The target is the bacterial HTH-type transcriptional activator HxlR.

Target sequence: MSGKLPECGVARFLVLLEGPWATLVVRELLHGTLRFSQLREALPGISPHTLTSRLRRFEAFGIVTRAVYAEVPPRVEYTLTPVGERLRPVLEAMAVWASSVPQLAPASAI

Starting minibinder: SNETRAERRRRIFEKYQAQLREHQAAFLRNLAENGGGKMTKDQIEDRLDQMHFFVEALIIAALAQAEAEDAAQ

This is the structural model for those sequences.
């Protein structure tokens, strides 16, 4: 019974956070609710396709909610759920680890 | 310097995205010259994504440091 909880959680983190931009999107939403255009502005270089793909995955896993407000044009906002907010210490640990290792070195050709 | 917060964020992204491009390009050149037939397309893509993930962790660290400096003022 005890082996399900740790392995299950780790496997879900790895699937949830895989692929380019995933961690950065979560990080921006840790600062509060944002619209799609605000996320794009906060993440220079992200394509609309990539951002949409990450947000759909996060919604499917229950870490982000999408709210649609009936305006003209409709306003769509993204907010982390309480489960999503628990990713904060995970991202903090990533940053600590990354700060403690050597920077990316140029690849040697020889 | 007299950078705005938005300008500093953009500079941080630009710095690390440039490093990412340099490392990925170097990897692809080395692969083409010395070992291109050894890796599948999927393996190459996985390696490029690993570099992206590592650079994202560096960006997160740099943004966290910048935010801590702002809060201390």
């Amino acid at each position: 019974m005890s082996g399900k909880l740790p392995e299950c959680g780790v496997a879900r983190f790895l699937v949830l956070l895989e692929g380019p931009w995933a961690t950065l999107v979560v990080r921006e939403l840790l600062h509060g609710t944002l619209r799609f255009s605000q996320l794009r502005e906060a993440l220079p270089g992200i394509s609309p396709h990539t951002l949409t793909s990450r947000l759909r995955r996060f919604e499917a896993f229950g870490i982000v909610t999408r709210a649609v407000y009936a305006e003209v044009p409709p306003r769509v906002e993204y907010t982390l759920t309480p489960v999503g907010e628990r990713l904060r210490p995970v991202l903090e640990a990533m940053a600590v680890w990354a700060s403690s290792v050597p920077q990316l070195a140029p690849a040697s050709a020889i | 310097s007299n950078e705005t917060r938005a300008e500093r964020r953009r500079r941080i992204f630009e710095k690390y995205q440039a490093q990412l491009r340099e490392h990925q390009a170097a990897f692809l050149r080395n692969l083409a010259e010395n070992g291109g037939g050894k890796m599948t397309k999927d393996q190459i893509e996985d390696r490029l994504d690993q570099m992206h993930f590592f650079v994202e962790a560096l960006i997160i660290a740099a943004l966290a440091q910048a935010e801590a400096e702002d809060a201390a003022q």

Every structure and outcome here is a computer prediction, not a measurement.

Following the replacement His52Ile, the binder is predicted to hold the target far less tightly. In the starting design, our first template, His52 sits on helix 2 and rests against Pro20 in a target loop. The mutant has no reliable bound structure, but a flat ring plausibly suits that proline better than a branched side chain does.

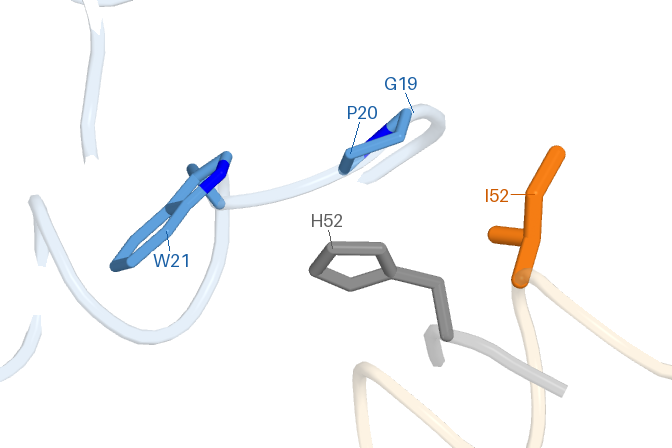
His52Ile, with the old side chain in gray, the new one in orange, and target residues Gly19, Pro20 and Trp21 in blue. Dashes in these pictures mark polar contacts in a single prediction; the discussion ignores those that don't recur across predictions.

Phe53Ile/Glu56Tyr underperforms the template by a wide predicted margin. On helix 2, Phe53 lies against the target's Thr23 and Met94, while Glu56 hydrogen-bonds to the target's Thr23 and Trp21 backbone. The pair shrinks a hydrophobic side chain and swaps an acid for a bulky ring. Either could explain why no convincing complex emerges.

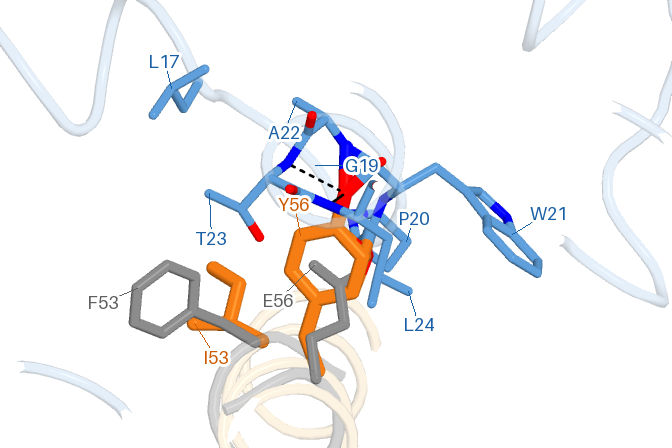
Phe53Ile/Glu56Tyr beside target residues Pro20, Trp21, Thr23 and Leu24.

The Arg9Lys mutant is expected to bind about as well as the template, which stays unchanged. From helix 1, either side chain forms a salt bridge with target Glu28 and a hydrogen bond to the backbone of target Ala42. Lysine avoids a close approach to the target's positively charged Arg27, with no evident benefit.

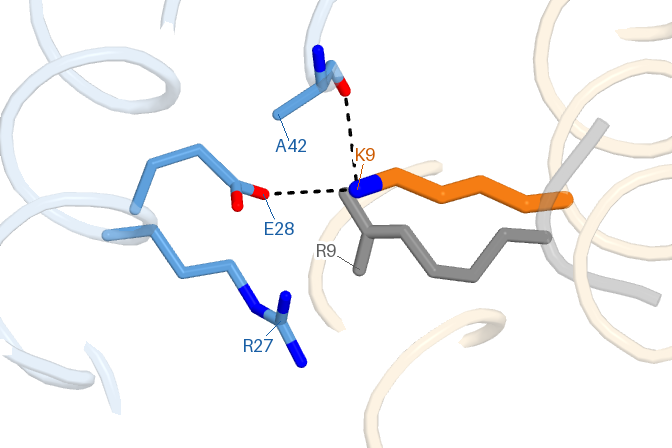
Arg9Lys with target residues Arg27, Glu28 and Ala42.

His23Val is likely a major setback. The binder's His23, on helix 1, lies along target residues Leu104 to Pro106 and hydrogen-bonds to the backbone there. Valine is shorter and its side chain cannot form hydrogen bonds, which may be why this mutant cannot be placed with confidence.

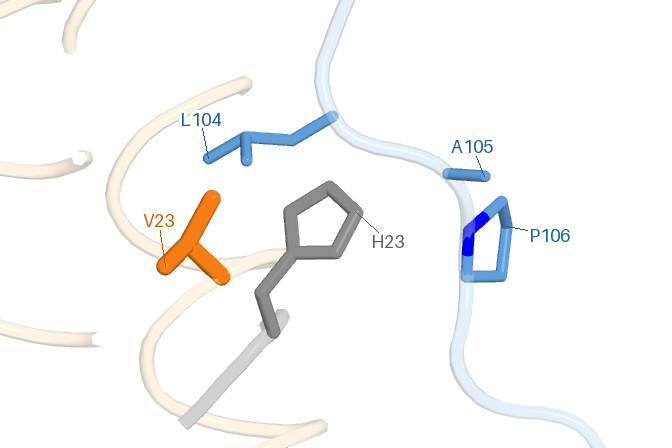
His23Val overlaid on the template near target residues Leu104, Ala105 and Pro106.

Next comes Glu67Gln, modelled as a much looser binder than the template. Glu67, on helix 2, makes a salt bridge with target Arg27 and a hydrogen bond to target His31. Glutamine keeps the size but drops the charge, and the binding arrangement becomes uncertain, suggesting that this particular template depends on the charge pair.

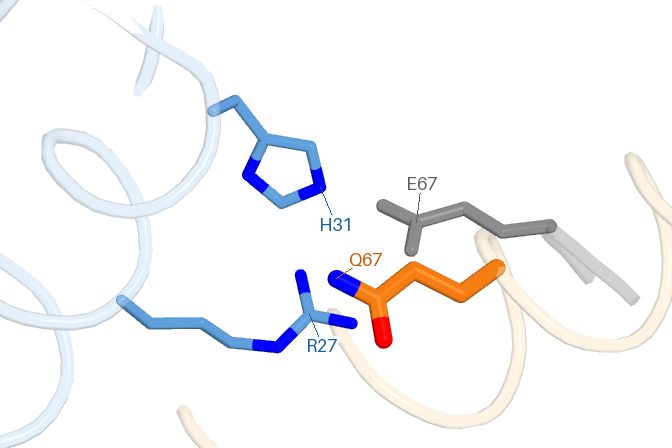
Glu67Gln overlaid on the template beside target residues Arg27 and His31.

The outcome of Asp49Asn/Ile60Glu is a large loss of predicted binding. On helix 2, Asp49 touches target Pro20, and Ile60 nestles among the target's Leu24, Arg27 and Ala95. Burying an acid in that largely nonpolar spot looks costly, but with two replacements and no dependable structure, the blame cannot be assigned.

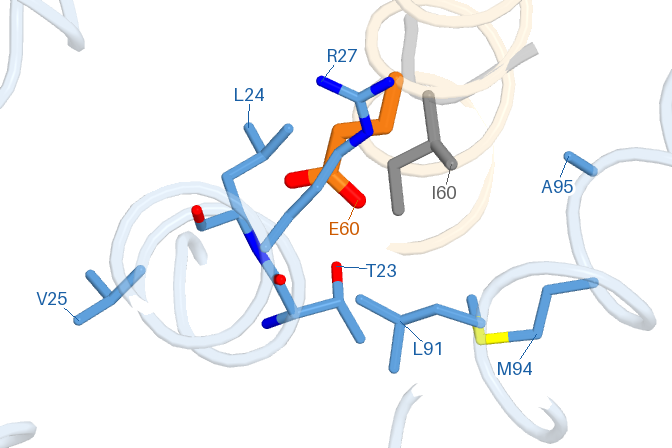
Ile60Glu overlaid on the template among target residues including Leu24, Arg27 and Ala95.

With Leu63Glu, the binder is expected to grip the target far more weakly. Leu63, on helix 2, leans on target Arg27. An acid might seem a natural partner for arginine, yet no clear binding mode appears. Arginine also offers a hydrocarbon stem and a flat face, and leucine may cover these better.

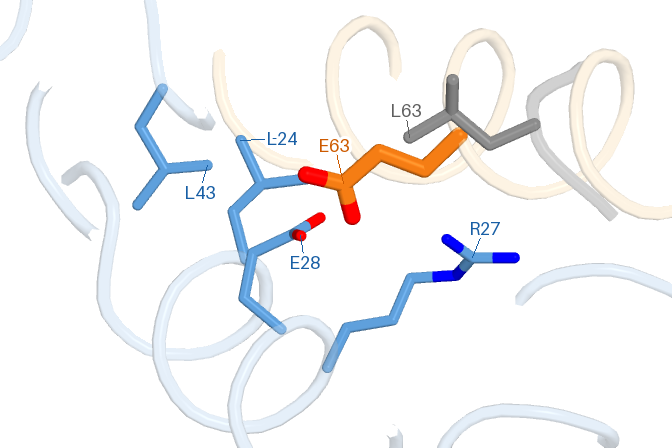
Leu63Glu overlaid on the template near target residues Leu24, Arg27 and Glu28.

Set against the template, Phe13Arg falls far short in the prediction. Phe13 reaches from helix 1 into a hydrophobic patch made of the target's Trp21, Leu43 and Pro44. The mutant finds no trustworthy fit, presumably because a charged group is a poor substitute for an aromatic ring there.

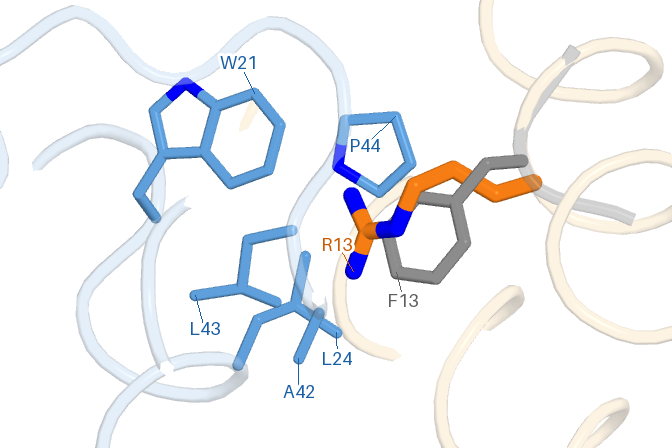
Phe13Arg overlaid on the template by target residues Trp21, Leu43 and Pro44.

The Ala57Trp mutant is predicted to bind worse. Ala57, on helix 2, only grazes the target's Met94, Ala95 and Ala98, which hints at some spare room. Tryptophan may need more space than there is, though the mutant's placement is too uncertain to show a clash.

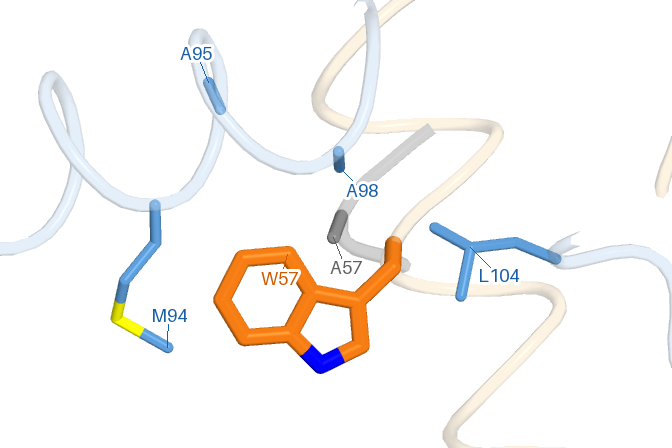
Ala57Trp facing target residues Met94, Ala95 and Ala98.

Ala64Val/Glu67Met is likely a big step backward. The binder's Ala64 just brushes target Arg27, so valine adds bulk beside that arginine, while methionine gives up Glu67's polar links to target Arg27 and His31. No credible complex results, and the two effects cannot be separated. The starting design remains the template.

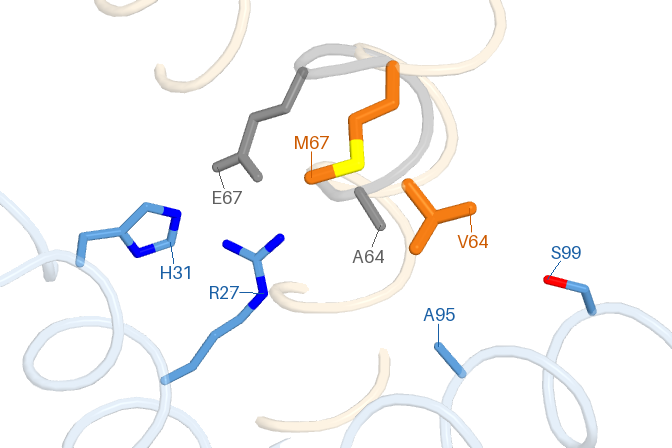
Ala64Val/Glu67Met overlaid on the template near target residues Arg27 and His31.

Next is Val55Tyr, modelled as a much tighter binder, and it becomes the new template. Val55, on helix 2, hardly reaches target Leu104, and tyrosine makes no lasting target contact at all. Elsewhere, binder Ala57 now meets target Met94, while binder His23 loses its hydrogen bond to target Leu104. These small shifts do not explain so large a gain.

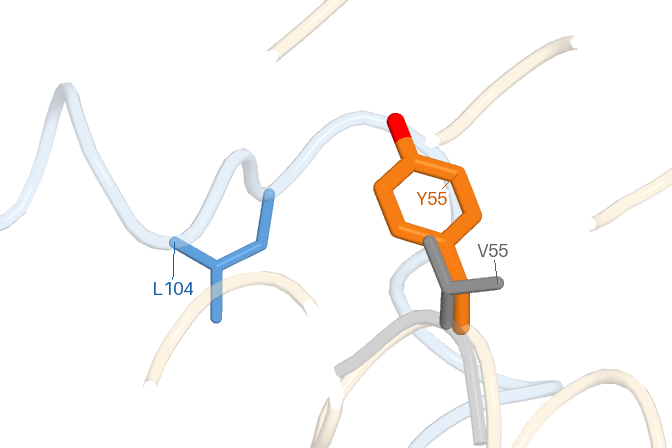
Val55Tyr with target residue Leu104.

The outcome of Phe13Arg/His23Leu is a steep drop in computed binding. In the new template, Phe13 covers the target's Leu43 and Pro44, and His23 touches target Ala105. The mutant has no well-defined position on the target. Phe13Arg was very damaging alone and could account for this, so we learn little about the leucine.

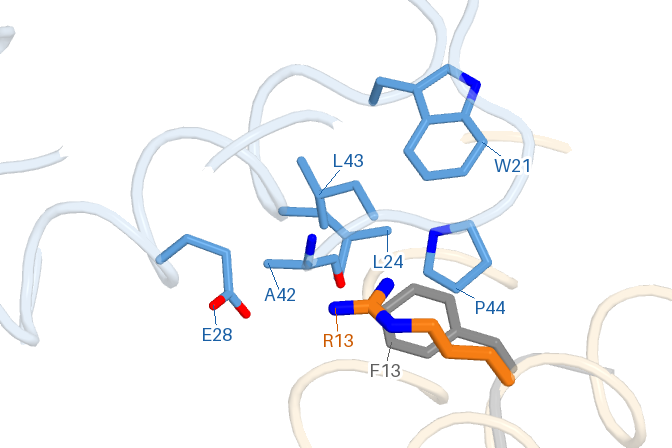
Phe13Arg overlaid on the template among target residues including Leu24, Leu43 and Pro44.

Following Ala57Gly, the binder is predicted to bind less tightly. Without the methyl group, its contact with target Met94 fades to a graze, and binder Phe53 also loses touch with target Thr23. Thinner packing is a plausible cause, as is glycine's tendency to destabilize a helix.

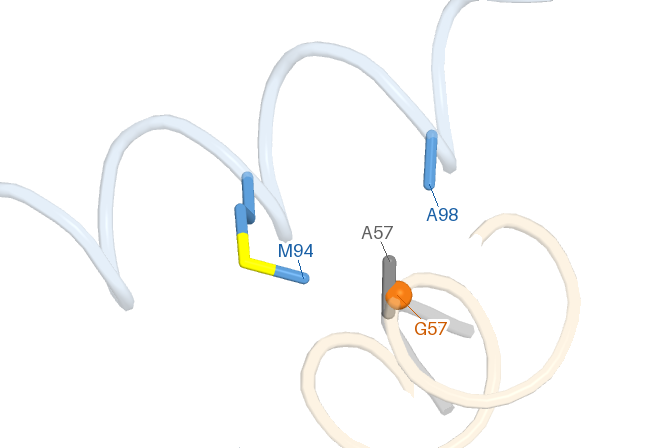
Ala57Gly opposite target residues Met94 and Ala98.

Glu56Asp outperforms the template in the prediction and is carried forward alongside Tyr55. The shorter acid keeps the hydrogen bond to the target's Trp21 backbone and the contact with its Leu24, but lets go of its Pro20 and Thr23. Binder Phe13 now reaches target Leu24 and binder His52 reaches target Trp21, although binder Ile60 parts from target Leu91. Aspartate may let its neighbors settle more snugly.

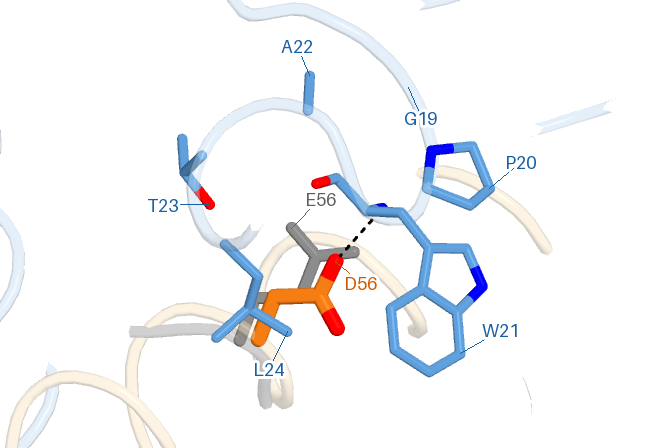
Glu56Asp beside target residues Gly19 through Leu24.

The Arg9Lys/His23Tyr mutant is expected to bind about equally well, and is not kept. Lysine again preserves the links to target Glu28 and Ala42, this time staying near target Arg27. Binder His23 now only skims target Ala105, and tyrosine rests on target Pro106 instead. With histidine doing so little in this template, there may be little to lose.

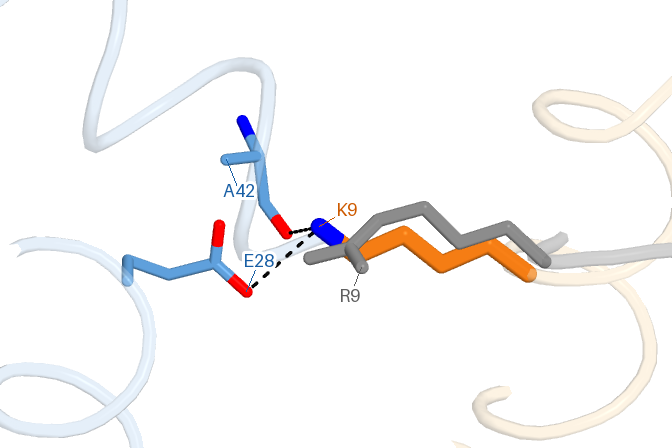
Arg9Lys with target residues Glu28 and Ala42.

Phe54Asn is likely a wash, so the template stands. Phe54, on helix 2, lies against the target's Ala98 and Leu104, whereas asparagine has no consistent partner. Losing a whole aromatic ring at no clear cost suggests that this contact bears little load.

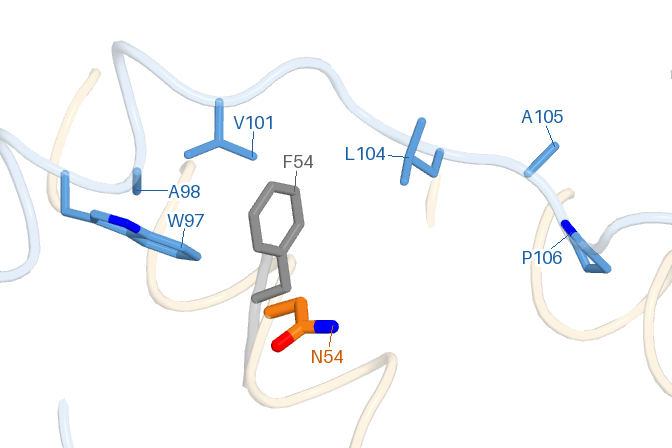
Phe54Asn near target residues Trp97, Ala98, Val101 and Leu104.

Then comes Ala57Ile/Ala64Asn, which is computed to be a tighter binder and takes over as the template. Ile57 keeps alanine's contact with target Met94 and extends to target Thr23. Asn64 turns a glancing approach to target Arg27 into a hydrogen bond. Both look useful, but neither is tested alone, so the credit belongs to the pair.

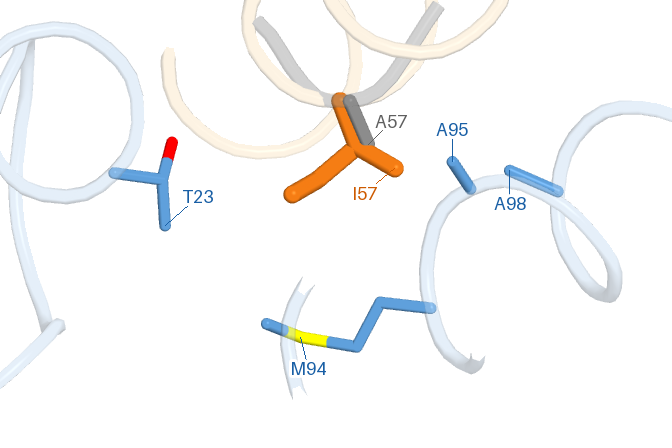
Ala57Ile among target residues Thr23, Met94, Ala95 and Ala98.

The outcome of His52Tyr is a loss of predicted binding. His52 touches both Pro20 and Trp21 of the target, while tyrosine keeps only the proline, and binder Asp49 loses its own contact with that proline. A ring alone is apparently not enough, and histidine's compact size may matter beside this loop.

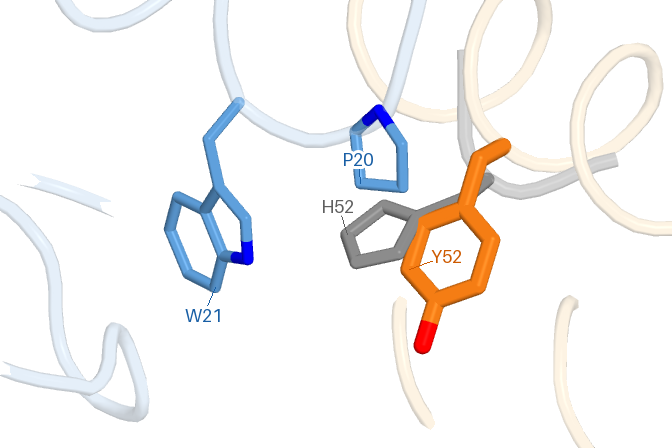
His52Tyr against target residues Pro20 and Trp21.

With Glu67Gln, the binder is now expected to hold about as tightly as the template, which is retained. Glutamine trades the salt bridge for a hydrogen bond to target Arg27 and loses the link to target His31. The same replacement was very costly in the starting design. Perhaps the revised interface, where binder Asn64 also engages that arginine, can spare the charge.

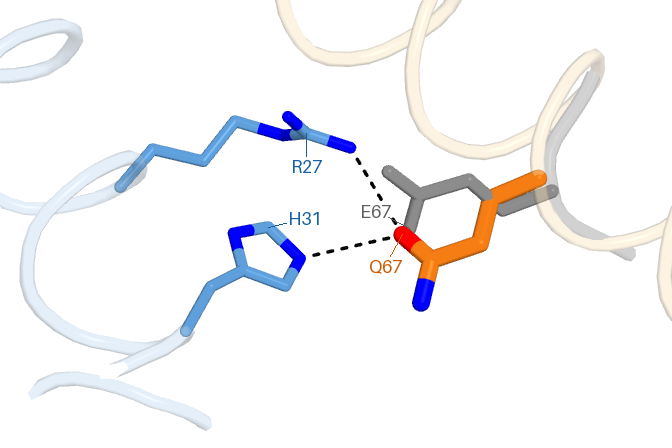
Glu67Gln with target residues Arg27 and His31.

The best design overall carries Val55Tyr/Glu56Asp/Ala57Ile/Ala64Asn and is predicted to bind far better than the start.

Final sequence: SNETRAERRRRIFEKYQAQLREHQAAFLRNLAENGGGKMTKDQIEDRLDQMHFFYDILIIAALNQAEAEDAAQ

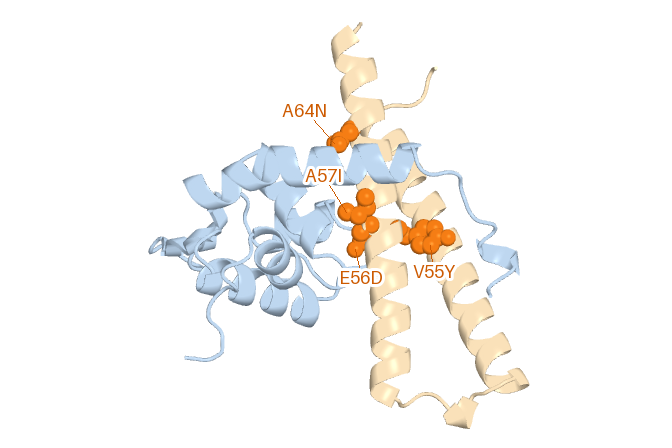
The final complex, with the target in pale blue, the binder in pale orange, and side chains that differ from the start as orange spheres.

Against HxlR, the predictions favor a hydrophobic binder face: Phe13 on the target's Leu43 and Pro44, and Ile60 and Leu63 around its Leu24 and Arg27. Every mutant that puts a charge at one of these three binder positions fares much worse. At the target's Pro20 and Trp21, they favor histidine at binder position 52 and a short acid at 56 that can accept a backbone hydrogen bond.

Binder position 57 seems to suit a medium-sized hydrophobic side chain facing target Met94, with both glycine and tryptophan best avoided. Isoleucine is favored there in combination with asparagine at 64. Polar partners for target Arg27 at binder positions 64 and 67 look worthwhile, and glutamate is the safer choice at 67. Tyrosine at 55 is strongly favored, for reasons the contacts do not reveal.

Elsewhere the binder has more freedom. Position 9 takes arginine or lysine opposite target Glu28, and once Tyr55 and Asp56 are present, position 54 can do without its ring and 23 appears to accept tyrosine. Valine at 23 is very costly in the starting design, so such tolerance should be checked again whenever the side chain or the template changes.